# Designing a Minibinder Against a Cupin Domain

The target is a cupin domain-containing protein from *Microbispora rosea*. Cupins are a large family of proteins built around a small β-barrel. The binder is a minibinder of 72 residues.

Target sequence: MALDVAACADIIHAVGVWQHGPGVSTDTEADEVFVVLRGSATIEVENGPVLDVGPGDVVLMPGGARTVWTVHETLRKVYAVRP

Starting design: GLNVYFGENFPFYEKLKNLKNEAFVISLFYGDEKEIVKIAIKVLKRILKIVKSEKFRELIKTLIKALEKSLQ

Structure prediction before any mutation:
């Protein structure tokens, strides 16, 4: 089950904490930078790389790509995203 | 994860400088959540000096502010 916490819709950027329990989910990415605090996941970027992320990783994600997130251990990240 | 060096580390420097439509992962020193936040702030401030994309520069600035607030 995916849990998405958006901070604010009234600004160019949203910032928040996102947590997702184990499972598979799909998304269409917006421009985003995030830091992983806990957990682990594999992110498959359509026509792009496969990323394995875990605690201490900083991820810069360009918008426009479809992704498949396979969360292995409950993932907790702090993010900034441009809707 | 990987240690990230700034300045003279050509492969990471050029990739960060010319960041485009490719997802990019920088691995920091692993620690507890508070340690990760402290290190992430330092690394993000250095990345901000290198990245030319205005959209990512604004995102990075916003993330730094959120991380700094979380330590207060």
């Amino acid at each position: 089950m995916a849990l998405d916490v958006a901070a604010c819709a009234d600004i160019i950027h949203a910032v928040g904490v996102w947590q997702h329990g184990p499972g598979v989910s799909t998304d269409t990415e917006a421009d985003e930078v995030f830091v992983v605090l806990r957990g682990s996941a594999t992110i498959e970027v359509e026509n792009g790389p496969v990323l394995d992320v875990g605690p201490g990783d900083v991820v810069l994600m360009p918008g426009g790509a479809r992704t498949v997130w396979t969360v292995h251990e409950t993932l907790r990240k702090v993010y900034a995203v441009r809707p | 994860g990987l240690n990230v060096y700034f300045g003279e580390n050509f492969p990471f420097y050029e990739k960060l400088k010319n960041l485009k439509n490719e997802a990019f992962v920088i691995s920091l020193f692993y620690g507890d959540e508070k340690e990760i936040v402290k290190i992430a702030i330092k690394v993000l401030k250095r990345i901000l000096k290198i990245v030319k994309s205005e959209k990512f520069r604004e995102l990075i600035k916003t993330l730094i502010k959120a991380l700094e607030k979380s330590l207060q």

## The site

All structures here are predicted, and each verdict on binding is a computer model's judgement of a predicted interface, not a laboratory measurement.

The binder meets the target with three elements. Its second strand, Phe24 to Leu28, runs beside a target strand and forms backbone hydrogen bonds with the target's Leu60, Val58 and Gly56, while the side chain of Ser27 bonds to target Asp57. Its second helix sets Ile36 against target Leu37, Pro55 and Gly56, and Ala40 against Val35. There Glu33 also packs on Leu37 and forms a salt bridge with Arg38.

The third helix covers the most ground. Phe56 sits on target Val33, Leu60, Met61 and Pro62. Leu59 reaches His13, Asp31, Glu32, Val33, Ala80, Val81 and Arg82, and Leu63 lies on Val33, Phe34, Val78 and Tyr79. Lys55 pairs with Asp31. The surface is thus mostly greasy, with charged residues at its margins.

Each design below alters the working design, which is the best so far. A change is carried forward only if it is expected to help.

## Isoleucine 36 to glutamate

Ile36, on the second helix, packed against target Leu37, Pro55 and Gly56. The change put a negative charge there.

It was expected to hurt binding. Glu36 only grazed target Leu37 and Arg38, the binder settled in a shifted pose, and the backbone bond from Leu28 to Gly56 was lost. Probably a charged side chain is a poor match for this nonpolar patch, even with an arginine close by.

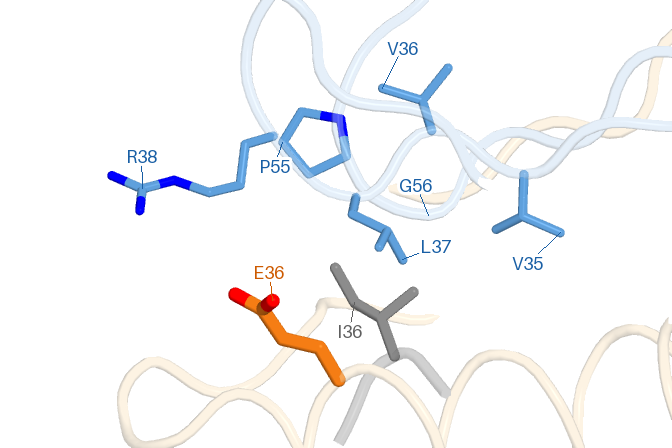
Isoleucine 36 to glutamate, with target Val35, Leu37, Arg38, Pro55 and Gly56 nearby; the old side chain is gray, the new one orange and the target blue. Each close-up shows one of several predicted models, with close polar atoms joined by dashes; the text goes by what most predictions agree on, which may be fewer bonds.

## Glutamate 22 to methionine, alanine 23 to tyrosine, glutamate 33 to tyrosine

Glu22, in the loop before the strand, made only slight contact with target Leu60 and Pro62. Its neighbor Ala23 packed on Met61. Glu33 held Leu37 and its salt bridge with Arg38.

Together the changes were expected to hurt. Tyr23 gained broad contact with target Val45, Pro49, Leu51, Met61 and Pro62, while Tyr33 kept Leu37 but gave up the salt bridge. More contact did not mean a better prediction, and the set cannot show which change was to blame.

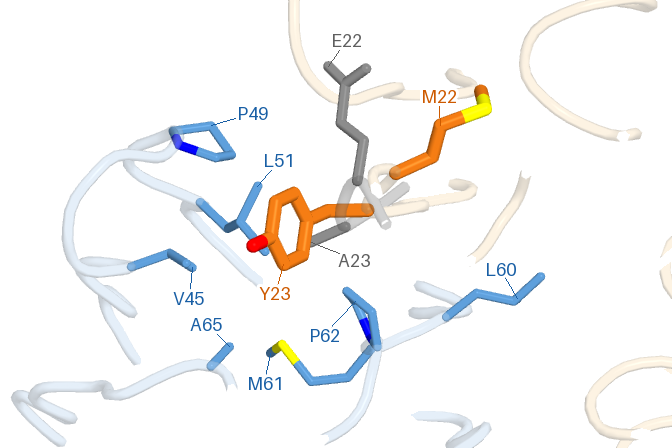
Alanine 23 to tyrosine and glutamate 22 to methionine, near target Val45, Pro49, Leu51, Met61 and Pro62.

## Leucine 19 to valine, glutamate 22 to phenylalanine, lysine 55 to arginine

Leu19, a loop residue, packed on target Leu60, and Glu22 lay lightly against Leu60 and Pro62. Lys55, on the third helix, packed on Asp31 and formed a salt bridge with it.

This design was expected to bind about as well as before. Val19 still covered Leu60, Phe22 touched no more than the glutamate had, and Arg55 kept the salt bridge. The likely reason is that each replacement preserved most of the old contact.

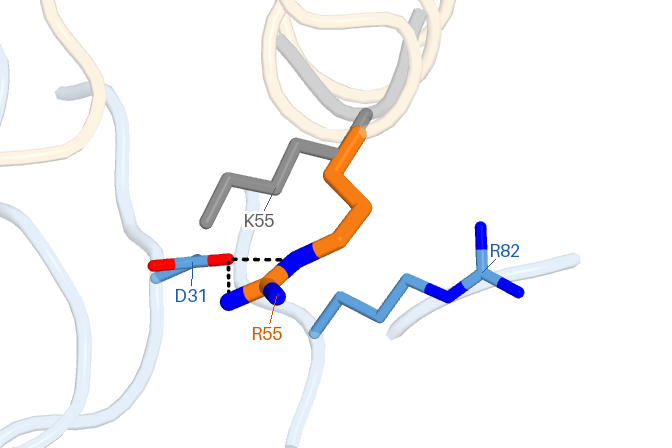
Lysine 55 to arginine, beside target Asp31 and Arg82.

## Lysine 55 to glutamate

The same lysine, paired with target Asp31, was next given the opposite charge.

No real difference was expected. Glu55 left Asp31 and packed on Arg82 instead. The site offers both charges here, so a negative side chain may have found a suitable neighbor in the arginine.

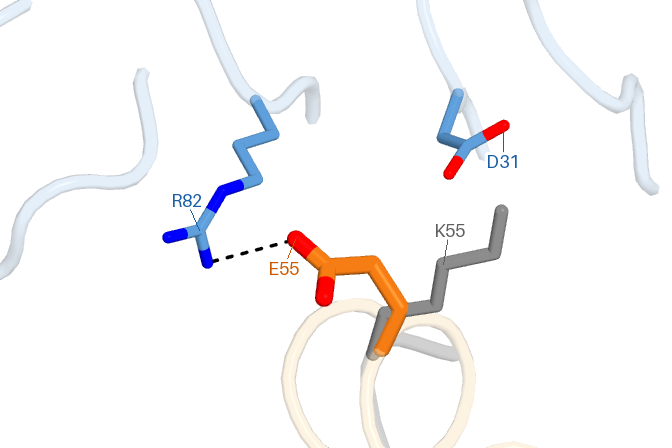
Lysine 55 to glutamate, between target Asp31 and Arg82.

## Serine 27 to threonine

Ser27, on the binder's strand, made a hydrogen bond to target Asp57. Threonine keeps the hydroxyl and adds a methyl group.

The predicted effect was neutral. Thr27 also bonded to Asp57, which fits the unchanged polarity of the side chain.

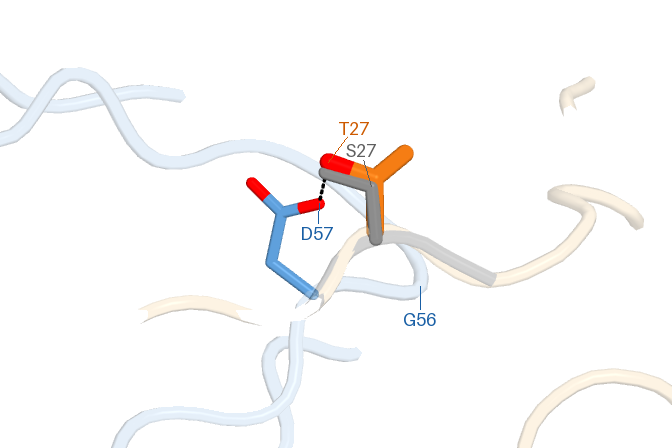
Serine 27 to threonine, facing target Asp57 and Gly56.

## Glutamate 33 to valine

Glu33 packed on target Leu37 and formed a salt bridge with Arg38. Valine can do only the first of these.

The model expected neither gain nor loss. Val33 stayed on Leu37 without the salt bridge, so the nonpolar contact may have made up for the missing charge pair.

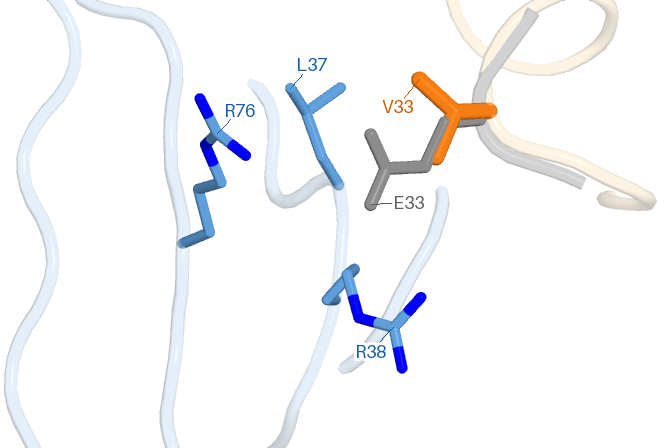
Glutamate 33 to valine, near target Leu37, Arg38 and Arg76.

## Glutamate 33 to methionine, phenylalanine 56 to methionine, leucine 63 to glutamine

Here Glu33, with the contacts just described, changed along with two residues of the third helix. Phe56 covered target Val33, Leu60, Met61 and Pro62; Leu63 covered Val33, Phe34, Val78 and Tyr79.

The combination was expected to hurt badly. The model could not place this binder reliably, so there are no new contacts to interpret. Losing an aromatic ring and putting a polar side chain on a greasy surface could both have contributed, but the three effects cannot be separated.

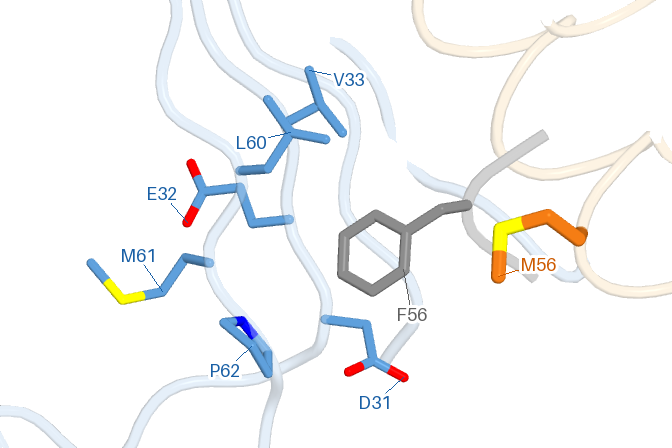
Phenylalanine 56 to methionine, with the variant laid onto the earlier design's pose, near target Val33, Leu60, Met61 and Pro62.

## Tyrosine 30 to proline

Tyr30 sat in the loop between the binder's strand and its second helix, packed on target Pro55. Proline is much smaller and has no aromatic ring.

This change was expected to help, and Pro30 joined the working design. Yet it made only slight contact with Pro55, and Phe24 lost its packing on Leu60. The contacts do not explain the gain; they show only that a large aromatic side chain was not needed here.

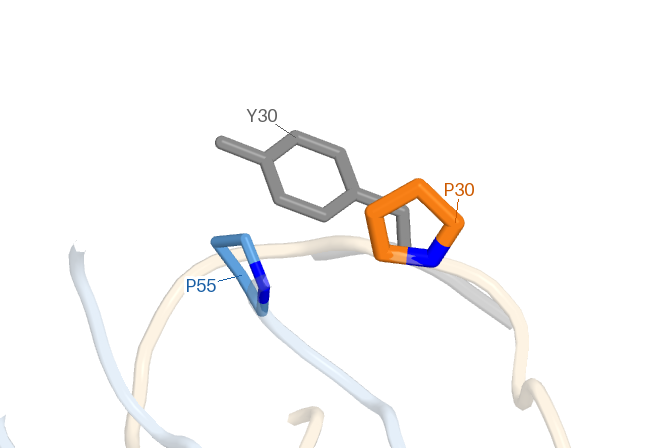
Tyrosine 30 to proline, beside target Pro55.

## Glutamate 22 to glycine

Glu22 still lay lightly against target Leu60 and Pro62. Glycine removes its side chain entirely.

The design was expected to hurt binding. Gly22 kept the same faint contacts, but farther away Lys55 lost its salt bridge with Asp31 and Leu59 lost Val33. Why a loop change should go with losses on the third helix is not clear from the contacts.

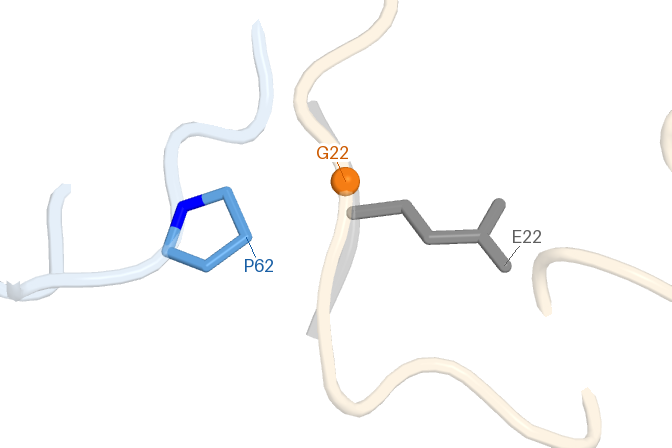
Glutamate 22 to glycine, near target Pro62.

## Asparagine 3 to glutamate, serine 27 to histidine, lysine 34 to glutamate

Asn3, on the first strand, and Lys34, on the second helix, had no steady contact with the target. Ser27 made its hydrogen bond to Asp57.

Overall, the prediction barely moved. His27 kept the bond to Asp57 and also packed against it, a contact its larger ring makes possible. Glu34 touched target Met1, Glu3 touched nothing, and Ile60 lost its packing on Val33.

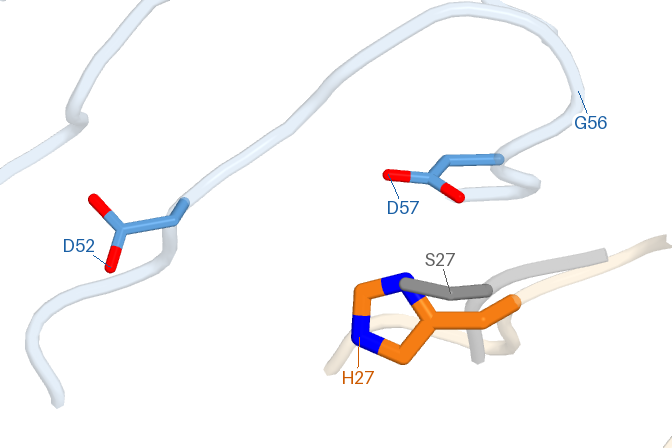
Serine 27 to histidine, near target Asp52, Gly56 and Asp57.

## Asparagine 3 to glutamate, serine 27 to histidine, phenylalanine 29 to proline

Two of those changes returned, again from Asn3 and Ser27, with Lys34 left alone. The third was Phe29, a loop residue beside Pro30 with no steady target contact.

This set was expected to help, and all three changes entered the working design. His27 again bonded to and packed on Asp57, while Glu3 and Pro29 stayed clear of the target. The previous design, similar but without Pro29, was neutral, which points toward the proline. It also carried Glu34, however, so the credit remains unsettled.

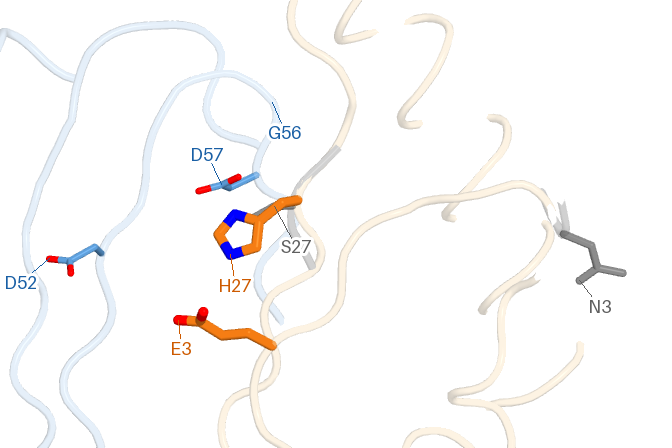
Serine 27 to histidine and asparagine 3 to glutamate, with target Asp52, Gly56 and Asp57.

## Phenylalanine 24 to leucine, histidine 27 to asparagine, leucine 59 to aspartate

Phe24 made a backbone hydrogen bond with target Leu60, and His27 held Asp57. Leu59, on the third helix, packed on Asp31, Glu32, Val33, Ala80, Val81 and Arg82.

The three together were expected to hurt badly. Leu24 kept the backbone bond and Asn27 the bond to Asp57, but Asp59 merely brushed target Ile11 and Val15. The pose shifted, and Leu28 lost its contacts with Gly56 and Val58. A likely contributor is the charge at position 59, which suits neither the nonpolar neighbors nor the acidic Asp31 and Glu32.

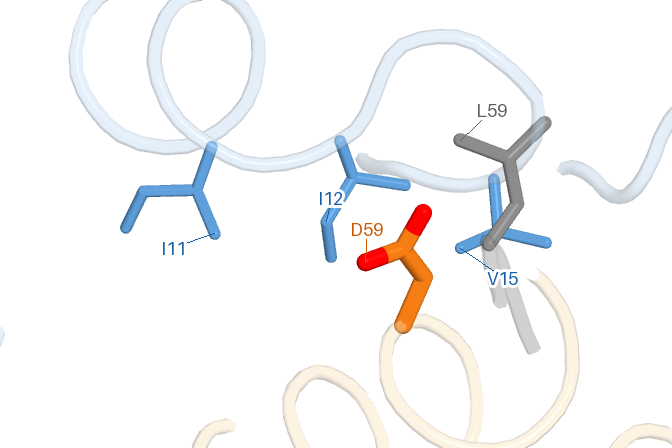
Leucine 59 to aspartate, with the old binder laid onto the new pose, near target Ile11, Ile12 and Val15.

## Glutamate 33 to tryptophan

In the working design Glu33 still packed on target Leu37, but its salt bridge was now with Arg76. Tryptophan is larger and uncharged.

Binding was expected to stay much as it was. Trp33 held Leu37 and lost the salt bridge, the same exchange seen with valine. Nonpolar contact again seems able to stand in for the charge.

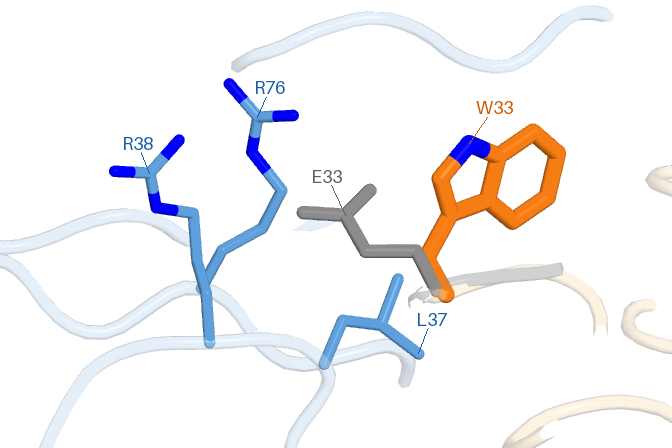
Glutamate 33 to tryptophan, near target Leu37, Arg38 and Arg76.

## Valine 37 to leucine, phenylalanine 56 to leucine, isoleucine 60 to lysine

Val37, on the second helix, only skimmed the target's own Leu37. On the third helix, Phe56 covered Val33, Leu60, Met61 and Pro62, and Ile60 packed on Val33.

A severe loss was expected. The binder's Leu37 did pack on its target namesake, but Leu56 kept only Leu60, and Lys60 hardly met Val33. Less nonpolar cover over Val33 is a plausible cause, though no single change can be blamed.

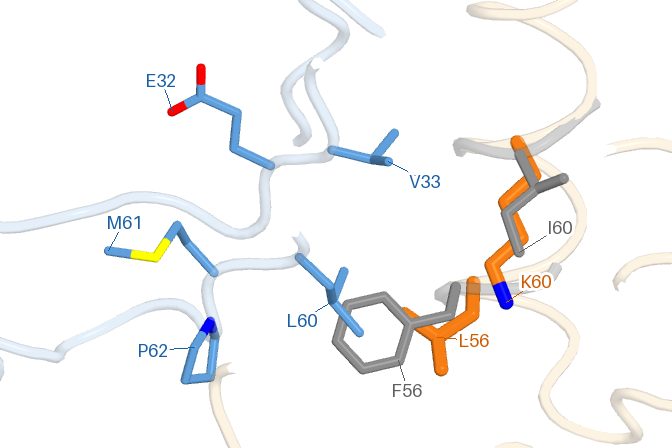
Phenylalanine 56 to leucine and isoleucine 60 to lysine, near target Glu32, Val33, Leu60, Met61 and Pro62.

## Phenylalanine 56 to methionine

Now Phe56, with the same four target neighbors, changed alone. Methionine is nonpolar but not aromatic.

It was expected to hurt. Met56 kept Leu60 and lost Val33, Met61 and Pro62, while Leu59 and Ile60 also came away from Val33. The flat aromatic ring seems to cover this patch better than a slimmer chain.

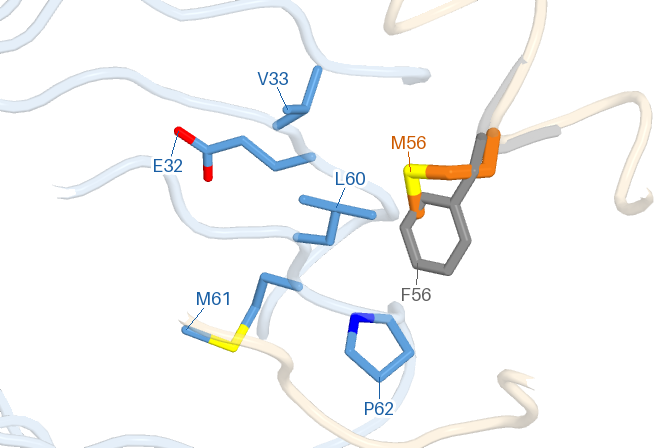
Phenylalanine 56 to methionine, near target Val33, Leu60, Met61 and Pro62.

## Leucine 59 to glutamate

Leu59, still packed across target Asp31, Glu32, Val33, Ala80, Val81 and Arg82, was changed by itself to an acid.

The expected harm was large. Glu59 only skirted His13, Ala14 and Val15, the pose shifted, and Leu28 lost its hold on Gly56 and Val58. As with aspartate, a negative charge probably fits poorly among nonpolar and acidic residues.

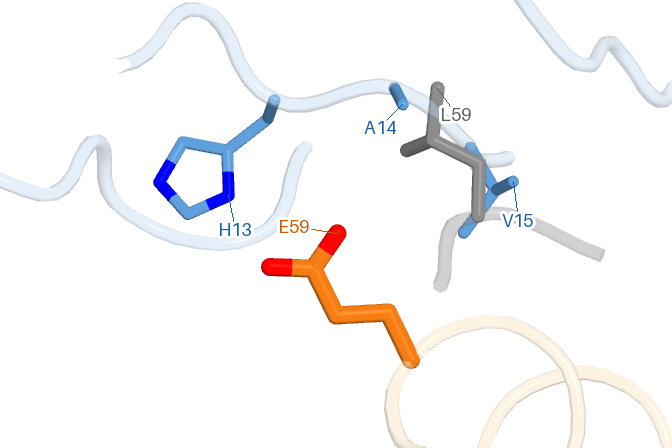
Leucine 59 to glutamate, with the old binder laid onto the new pose, near target His13, Ala14 and Val15.

## Leucine 2 to lysine, isoleucine 39 to lysine, threonine 62 to serine

Neither Leu2, in a loop, nor Ile39, on the second helix, had steady contact with the target. Thr62, on the third helix, packed on Ala80.

As a set, these were expected to hurt. Ser62 gained a hydrogen bond to target His13 but lost Ala80, and both Phe56 and Leu59 lost Val33. The new bond did not rescue the design, and the contacts do not single out a cause.

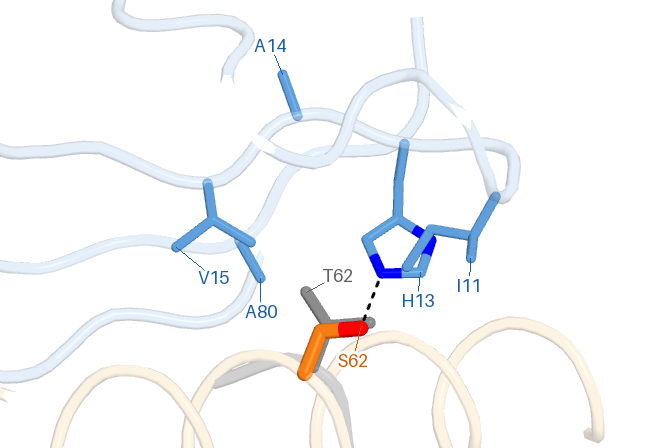
Threonine 62 to serine, near target His13 and Ala80.

## Glutamate 22 to leucine

Glu22, with its faint touch on target Leu60 and Pro62, was replaced by a nonpolar residue of moderate size.

This too was expected to hurt. Leu22 made the same slight contacts, and Leu59 lost Val33. As with glycine, the direct contacts give no clear reason.

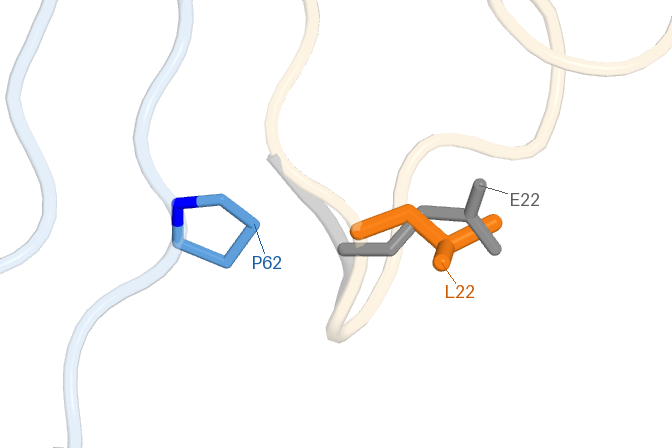
Glutamate 22 to leucine, near target Pro62.

## Isoleucine 26 to tryptophan

Ile26, in the middle of the binder's strand, made a backbone hydrogen bond with target Val58. Tryptophan leaves that bond possible and adds a large ring.

Little change was expected either way. Trp26 kept the bond and packed on Val58 and Leu60, but Leu28 lost its backbone bond to Gly56 and Phe56 lost Val33. The gains and losses may have offset each other.

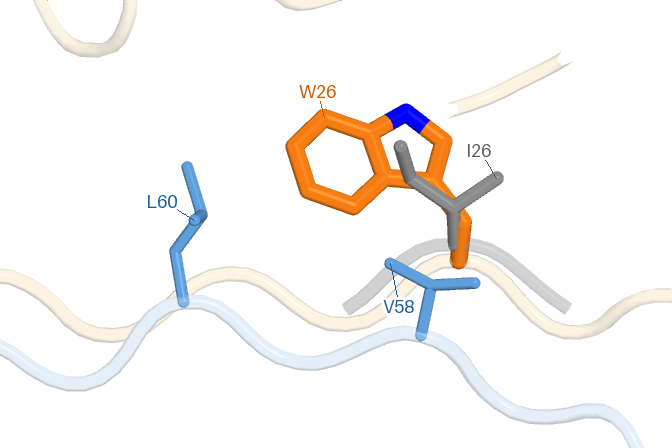
Isoleucine 26 to tryptophan, near target Val58 and Leu60.

## The final design

The best design carries four changes from the start: asparagine 3 to glutamate, serine 27 to histidine, phenylalanine 29 to proline and tyrosine 30 to proline. Its predicted improvement over the starting design is large.

Final design: GLEVYFGENFPFYEKLKNLKNEAFVIHLPPGDEKEIVKIAIKVLKRILKIVKSEKFRELIKTLIKALEKSLQ

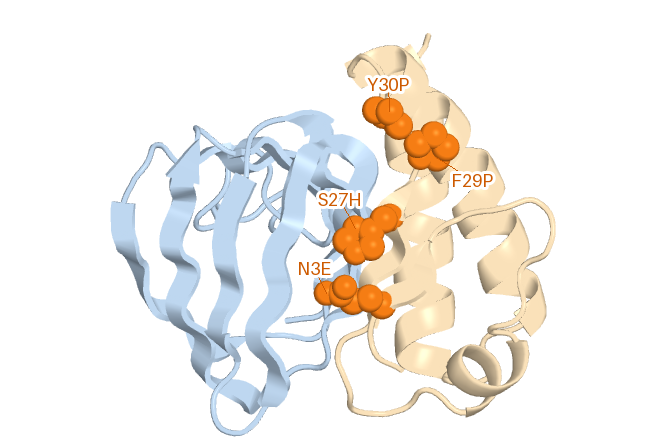
The whole final complex, with the target pale blue, the binder pale orange and the side chains that differ from the start shown as orange spheres.

## What this target wants from a binder

The predictions favor a nonpolar third helix. Position 59 calls for leucine: glutamate alone was expected to do great harm, and aspartate appeared in a set that fared as badly. Position 56 favors phenylalanine, since methionine alone was expected to hurt and leucine did poorly in company. Ile60 and Leu63 also cover the greasy surface around Val33, but their polar replacements were tried only within groups.

On the second helix, position 36 favors a nonpolar side chain against Leu37 and Pro55, and glutamate is best avoided. Position 33 is more forgiving: glutamate, valine and tryptophan were rated alike, and all touched Leu37.

On the strand, the predictions favor keeping the backbone bonds to Gly56, Val58 and Leu60. Position 27 suits a side chain that can hydrogen-bond to Asp57; serine and threonine were rated alike, and histidine was part of a set expected to help. At position 55, lysine and glutamate were equivalent, perhaps because Asp31 and Arg82 are both in reach.

In the loops, proline at 30 is favored on its own evidence, and proline at 29 only as part of a group. Glu22 is best left alone, since glycine and leucine were each expected to hurt, for reasons the contacts do not reveal. Above all, the predictions warn against placing negative charge in the nonpolar center, and against assuming that more contact means better binding.